# Mutating a nanobody against a bacterial DUF1844 protein

The starting design was a nanobody that lay across the helices of a bacterial DUF1844 domain-containing protein, with its CDR3 reaching an adjoining loop.

Target: MSKKGDGFTMEEEGKQKLSTREAMPKIDFSSFILSLYSSGLVQLGKVEEPSTGKKSVNLDLAQHSIDMIAMLEEKTCGNLTSDEENLLKTLLSELRLAYVEARA

Starting nanobody: EVQLVESGGGLVQPGGSLTLSCAASGFTFRPLIMAWYRQAPGKKRELVAGIIGDGLTIYMDSVKGRFTISRDNAKNSVYLQMNSLRAEDTAVYYCATIRWYDIGGLYFFFLDLWGQGTLVTVSS

This is the structural model for those sequences.
């Protein structure tokens, strides 16, 4: 099975831009934080890696994902809605817990 | 071809209930995140509820205890049970999920696949 255009990639790079630009949703803070969280979950083996369909743990990359979210918490202090702040804190806490579990 | 199709919107009286459905197709994996957003007239789109990873659920404060998100993995569908509806719940409700992209051997995840939306109107 080729890595390009297989069932893990829902859109091909470049080709999808010809037809999907107007359909792409606007990015907001909640969607961005959920995206970073998703990367962390894959790196902690909580969900399958998209290209292989297998779970694996990379603690160094997972720590980096945690650090990015923590940095965003610091940089956005006082500038989030309560729902955005609650989301960020919940996801950061969940990712940190998952990290500790993966080390064990 | 990946698609999300929402259904179940409509007109309902305050205190009433609706169940929204979102069918996902074209995935070879179960989505990592399924979420409901809403956009009221003149307002920014906002996250309402999400179901994440192995079943973590997230709700905005104003809907906690009234709305329940659930997922049927066999049908690749997500639902939003909305109870005790209020006028401020009037909005177009969108289903959204994460997608991943392989760019030069790196994986990037974006919550960027959205359905067309289904209108919920709560009025007397």
């Amino acid at each position: 099975m080729s890595k390009k255009g297989d069932g893990f990639t829902m859109e091909e790079e470049g080709k999808q831009k010809l037809s999907t630009r107007e359909a792409m949703p606007k990015i907001d803070f909640s969607s961005f934080i959920l995206s970073l969280y998703s990367s962390g979950l894959v790196q902690l083996g909580k969900v399958e890696e998209p290209s292989t369909g297998k779970k694996s743990v990379n603690l160094d990359l997972a720590q980096h994902s945690i650090d990015m979210i923590a940095m965003l918490e610091e940089k956005t202090c006082g500038n989030l809605t309560s729902d955005e702040e609650n989301l960020l804190k919940t996801l950061l806490s969940e990712l940190r817990l998952a990290y500790v579990e993966a080390r064990a | 071809e990946v698609q999300l199709v929402e259904s179940g919107g409509g007109l309902v009286q305050p205190g009433g209930s609706l169940t929204l459905s979102c069918a996902a197709s074209g995935f070879t994996f179960r989505p990592l995140i399924m979420a409901w957003y809403r956009q009221a007239p003149g307002k920014k789109r906002e996250l309402v509820a999400g179901i994440i990873g192995d079943g973590l659920t997230i709700y905005m404060d104003s809907v906690k205890g009234r709305f329940t998100i659930s997922r049927d993995n066999a049908k690749n569908s997500v639902y939003l049970q909305m109870n005790s509806l209020r006028a401020e719940d009037t909005a177009v409700y969108y289903c959204a999920t994460i997608r991943w992209y392989d760019i030069g051997g790196l994986y990037f995840f974006f919550l960027d696949l959205w359905g067309q939306g289904t209108l919920v109107t709560v009025s007397s």

All structures and binding effects here were computed, and none was observed experimentally. Numbering is sequential along each chain rather than by an antibody scheme.

In CDR3, Trp100, Tyr107 and Phe109 gathered around the target's Ser35–Val42 helical stretch and Glu49–Ser51 loop. CDR2 rested on target Tyr37, Leu87 and Glu94, while the nanobody's own Tyr37, in the framework, hydrogen-bonded to target Ser30 and Ser31. This design was the first reference, meaning the best so far, on which mutations were made and judged.

## CDR2 and the flanks of CDR3

The first mutation, G55R, replaced a CDR2 glycine that had no stable contact with the target. The design ranked about level with the reference and was not kept. Although the binder shifted, the arginine found no partner either.

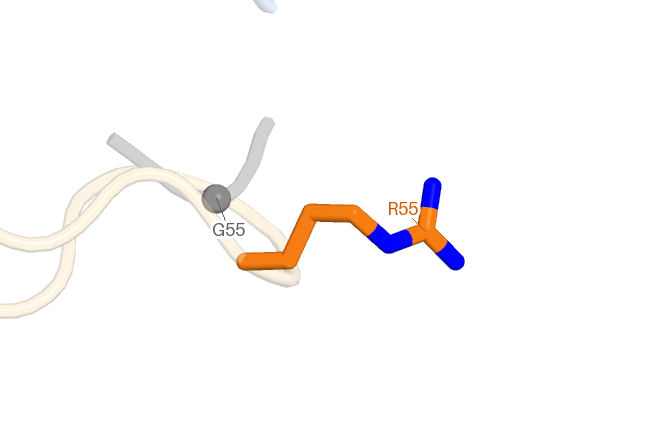
G55R, with the old binder overlaid on the new pose (old residue gray, new orange); target residues, blue in close-ups, are too distant to appear here. These views use one predicted model apiece and draw its polar contacts as dashes; the text follows the consensus of the predictions, so the two can differ.

Next, G55R was paired with R99Q in CDR3, where the arginine also lacked a lasting contact. The pair was predicted to be harmless but no help, and was dropped. Neither new side chain engaged the target, which probably explains the indifference.

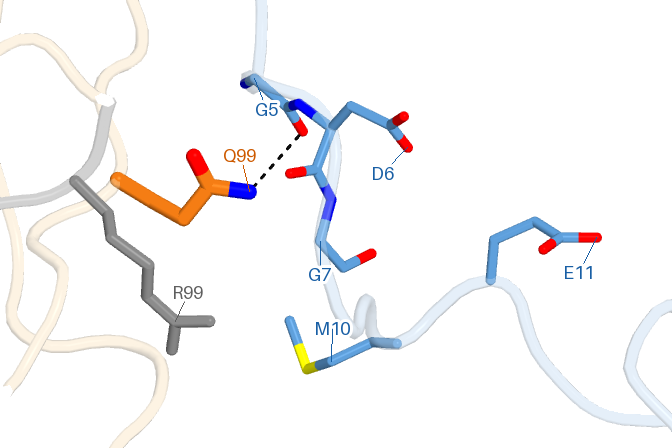
R99Q, with target Gly5, Asp6, Gly7, Met10 and Glu11.

W100L shrank the tryptophan lying against target Pro50 and Ser51. Predicted binding was essentially unchanged, and the tryptophan stayed. Leucine still met Pro50, and binder Ile52 picked up target Leu41, so a smaller hydrophobic residue apparently sufficed in this background.

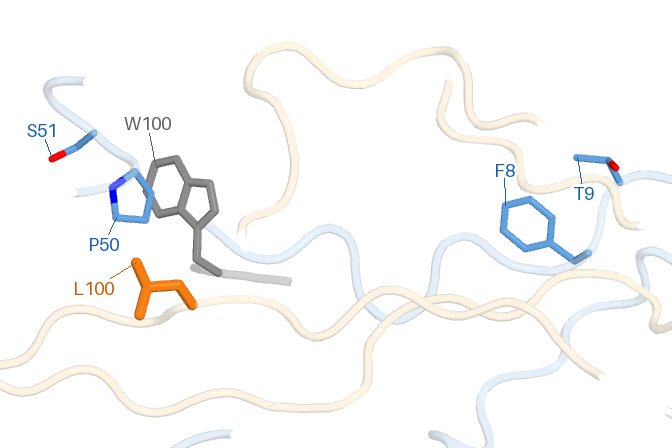
W100L, with target Phe8, Thr9, Pro50 and Ser51.

D112W replaced a CDR3 aspartate that only grazed target Met24 and Pro25. The calculation showed no real preference, so the reference stood. The tryptophan lay against target Ser31 and Leu34 and hydrogen-bonded to Ser35 and the Ser31 backbone. The contacts do not explain why this brought no gain.

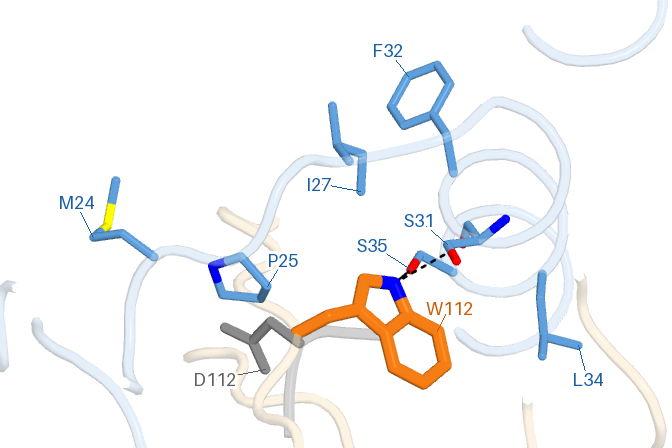
D112W, with target Met24, Pro25, Ser31, Leu34 and Ser35.

## CDR1 and the CDR3 residues along the helix

F29R and I98D came together. Phe29 in CDR1 had touched target Gly53, and Ile98 in CDR3 had touched target Ser35. This design ranked higher and became the reference. Arg29 only brushed target Pro50 and Asp98 had no steady partner, but binder Tyr37 gained a hydrogen bond to target Asp28, and binder Ile58 reached target Leu34. The benefit may have been indirect, and cannot be assigned to either mutation.

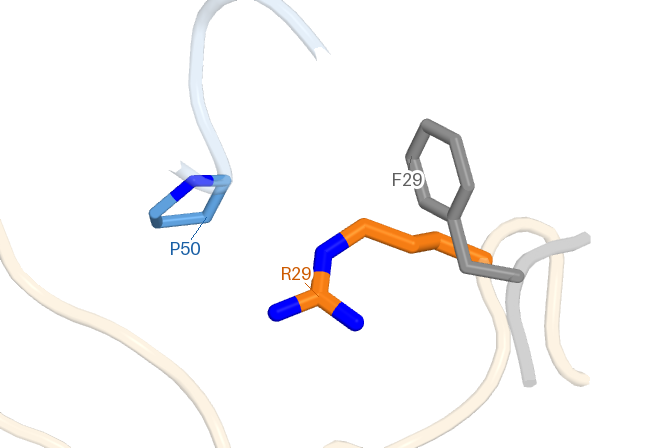
F29R near target Pro50, with the old binder overlaid on the new pose.

F108G removed a CDR3 ring that made glancing contact with target Ser35 and Leu36. The mutation was expected to enhance affinity and was carried forward. Gly108 barely reached Ser35, while in the shifted pose binder Leu56 met target Glu94 and binder Phe110 left target Phe32. Glycine allows backbone angles that other residues resist, which may have helped the neighbouring Tyr107 and Phe109 settle.

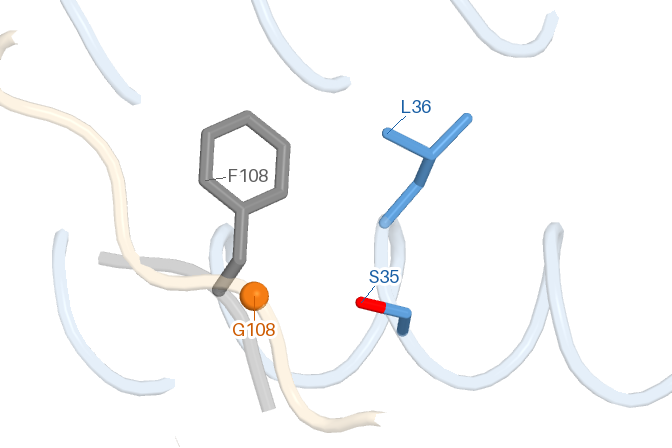
F108G, with target Ser35 and Leu36.

L111P changed the CDR3 leucine resting on target Ser31. The calculation disfavored it. Proline merely skimmed target Pro25 and Ile27, and binder Tyr37 lost its hydrogen bond to target Asp28. With its short reach and constrained backbone, proline probably altered how the base of the loop sat.

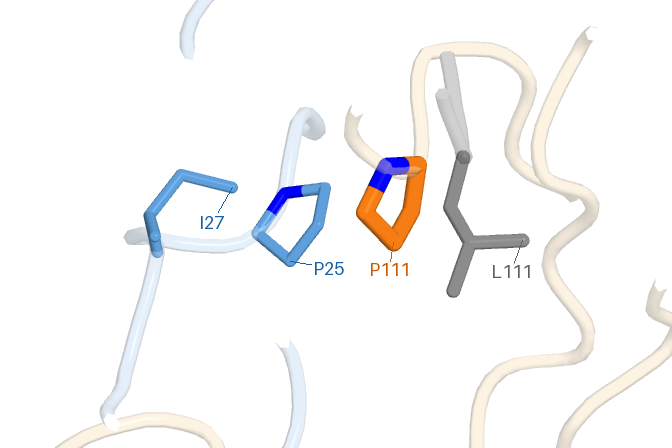
L111P near target Pro25 and Ile27, with the old binder overlaid on the new pose.

In CDR1, L32I altered a leucine that touched target Ser38 and Val47. It was predicted to improve binding and joined the reference. Isoleucine kept only Val47, and framework Leu47 lost contact with target Ser30. Branching nearer the backbone might suit this loop, but the contacts offer no clear reason.

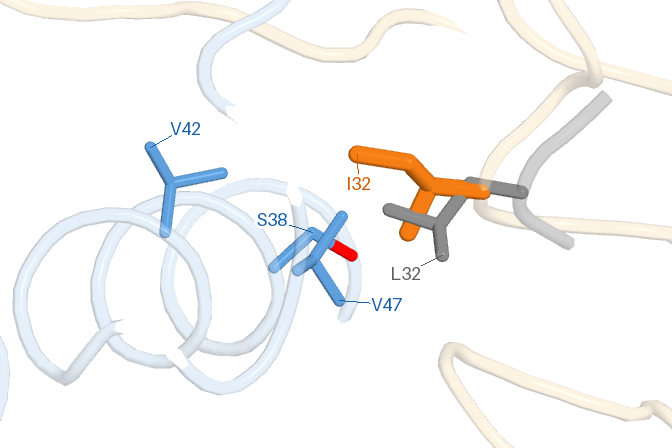
L32I, with target Ser38, Val42 and Val47.

R99Q was then tried alone, with Arg99 still lacking a steady target partner. The ranking hardly moved, and arginine was retained. Glutamine made no lasting contact either, again suggesting that this side chain mattered little to the interface.

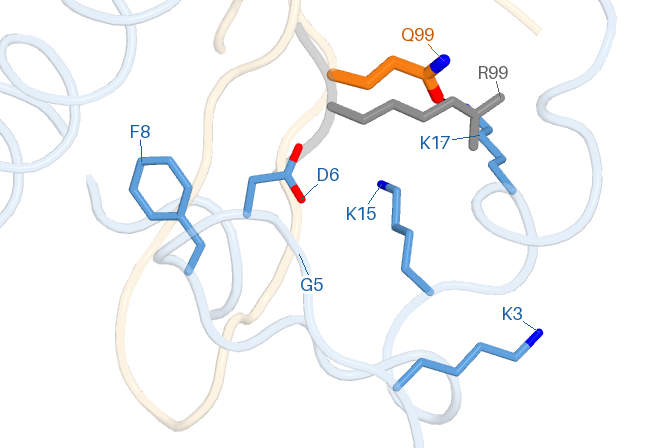
R99Q, with target Lys3, Gly5, Asp6, Phe8, Lys15 and Lys17.

The next design combined R29F and G108L, changing an arginine that now lay against target Pro50 and a glycine that grazed target Ser35. It ranked far lower. Phe29 met target Asp6 and Ser51, while Leu108 barely reached Ser35. Binder Tyr37 lost its bond to target Asp28, binder Leu56 left target Tyr37 and Glu94, and framework Glu46 approached the like-charged target Asp83. Both mutations restored hydrophobic bulk, and either could have caused the rearrangement.

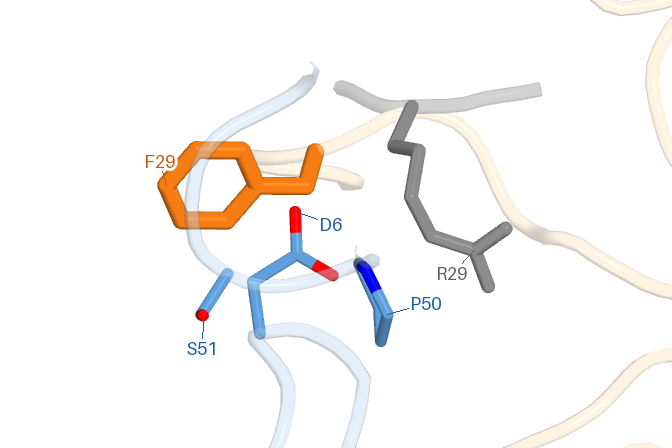
R29F, with target Asp6, Pro50 and Ser51.

## The CDR2 edge

G55R returned on the updated reference, where Gly55 still had no stable contact. It was again predicted to be neutral and was left out. This time arginine lay against target Leu41 and Ala98 and formed a salt bridge with Glu101, but it also sat near target Lys46. Repulsion between the positive charges may have offset the gains.

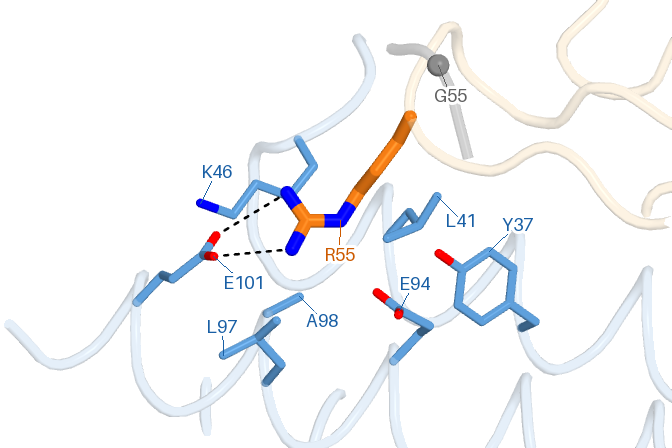
G55R, with target Leu41, Lys46, Ala98 and Glu101 among the surrounding residues.

## The CDR3 aromatics

W100S put a small polar residue in place of the ring covering target Pro50 and Ser51. This was expected to reduce affinity sharply. Serine touched only Pro50, and the binder shifted. Leucine had also lost Ser51 without penalty, so the loss of hydrophobic surface is a likelier cause, although the backgrounds differed.

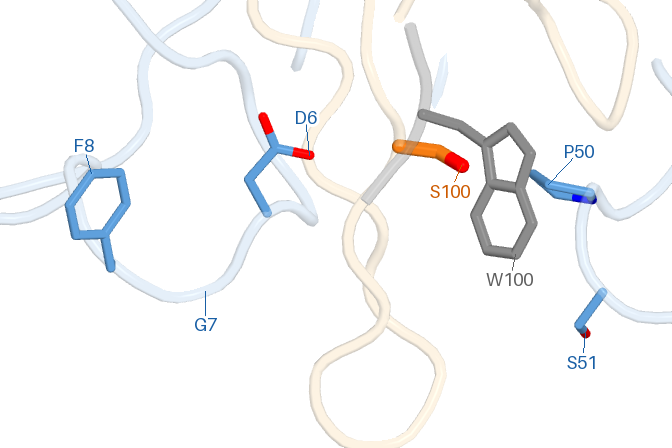
W100S, with target Asp6, Gly7, Phe8, Pro50 and Ser51.

Y107N replaced a tyrosine that lay against target Val42, Glu49 and Pro50, hydrogen-bonded to Ser51, and bonded through its backbone to Ser39. The calculation strongly disfavored the change. Asparagine kept just a faint contact with Glu49, while binder Trp100 lost target Ser51 and binder Phe109 lost target Ser39. The tyrosine seems to have bridged the target's helix and loop while supporting the other rings.

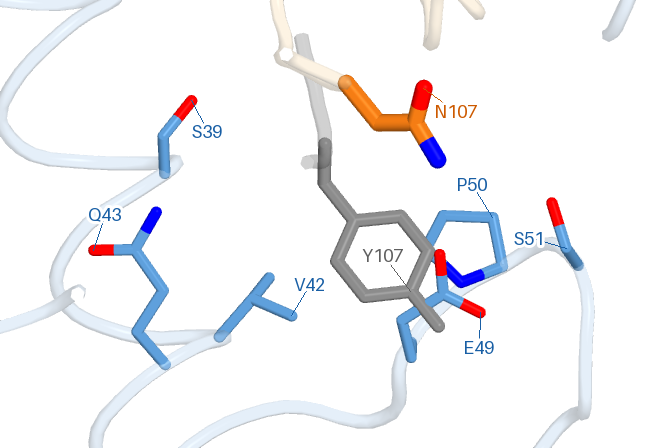
Y107N, with target Ser39, Val42, Gln43, Glu49, Pro50 and Ser51.

Y101I exchanged the tyrosine touching target Leu18 for a shorter, branched residue. It was predicted to be harmful. Isoleucine made no steady contact, and although CDR1 gained interactions, including a salt bridge from Arg30 to target Glu48, binder Tyr37 and Leu56 lost some of theirs. The ring's reach may have helped hold the pose.

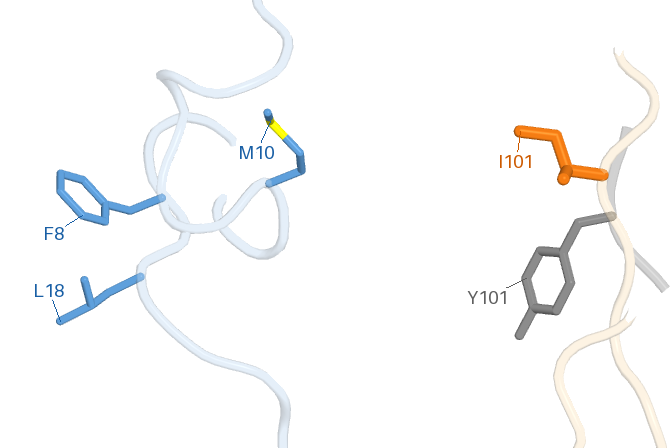
Y101I, with target Phe8, Met10 and Leu18.

F109N changed the phenylalanine seated among target Ser38, Ser39, Val42 and Pro50, with its backbone bonded to Ser35. The design ranked much lower. Asparagine kept the backbone bond and added a hydrogen bond to Ser38, but the ring's packing was gone. A polar contact apparently could not replace the covering of nonpolar Val42 and Pro50.

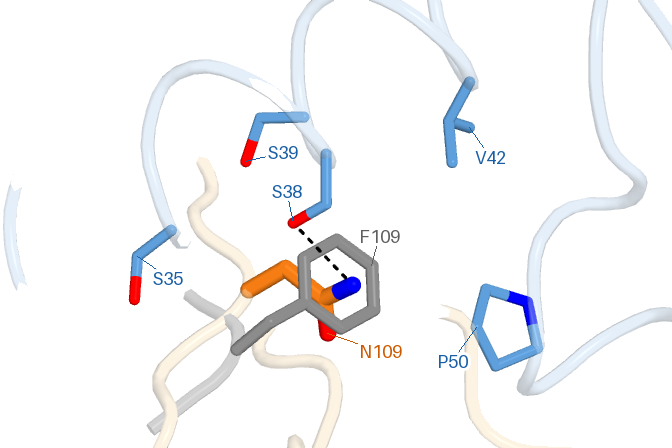
F109N, with target Ser35, Ser38, Ser39, Val42 and Pro50.

F109L altered the same ring, together with I103V at a CDR3 position with no stable contact. The pair was predicted to impair binding severely. Val103 stayed unengaged, while Leu109 touched only target Ser38 and lost the backbone bond to Ser35. Given the asparagine result, position 109 is the likelier cause, though this design did not isolate it.

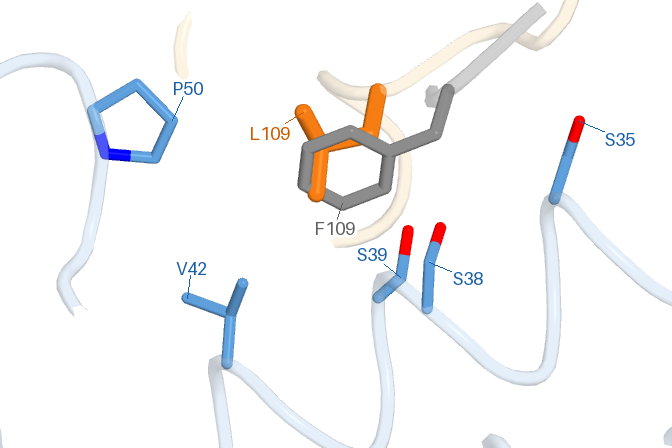
F109L, with target Ser35, Ser38, Ser39, Val42 and Pro50.

W100Y put a different aromatic where tryptophan met target Pro50 and Ser51. It ranked lower than the reference, by less than serine had. Tyrosine kept only Pro50. Its smaller, hydroxyl-bearing ring may have replaced the hydrophobic cover only partly, which would fit the earlier tolerance of the wholly nonpolar leucine.

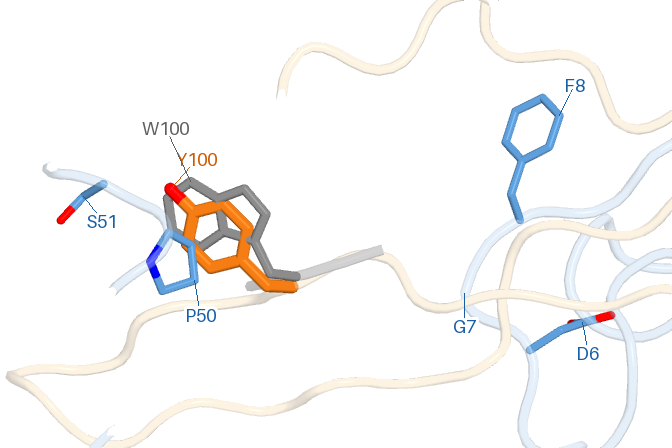
W100Y, with target Asp6, Gly7, Phe8, Pro50 and Ser51.

## The whole interface

The best design carried F29R, L32I, I98D and F108G. It ranked far higher than the start, and its interface was predicted with confidence.

Final nanobody: EVQLVESGGGLVQPGGSLTLSCAASGFTRRPIIMAWYRQAPGKKRELVAGIIGDGLTIYMDSVKGRFTISRDNAKNSVYLQMNSLRAEDTAVYYCATDRWYDIGGLYGFFLDLWGQGTLVTVSS

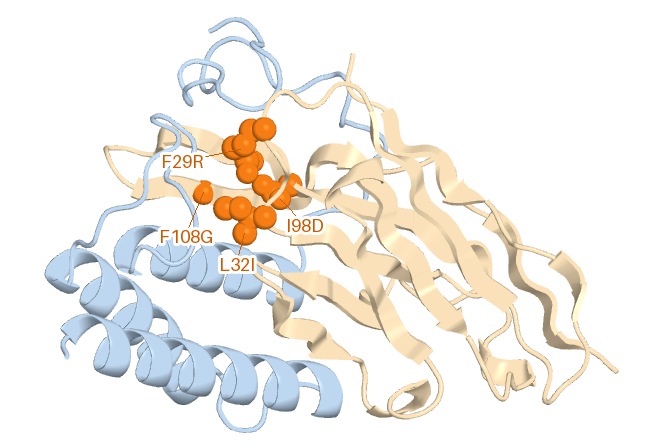
The final complex, with the target pale blue, the binder pale orange and side chains that differ from the start as orange spheres.

The predictions favor a binder that covers the target's Ser38–Val42 stretch and Pro50 loop with large rings: Tyr107, Phe109 and Trp100, although leucine was tolerated at 100 in the starting background. They also favor Tyr101 against target Leu18 and Leu111 against target Ser31. Hydrophobic CDR2 residues rest on target Leu34, Tyr37 and Leu87, and the framework's Tyr37 bonds to target Asp28, a link that many lower-ranked designs lost.

Around that core, the calculation prefers glycine at binder position 108, isoleucine at 32, and Arg29 with Asp98, which were introduced only as a pair. It disfavors small polar replacements for the central rings, proline at 111, and restoring hydrophobic bulk at 29 and 108 together. Extra contacts from positions 55 and 112 brought no predicted benefit.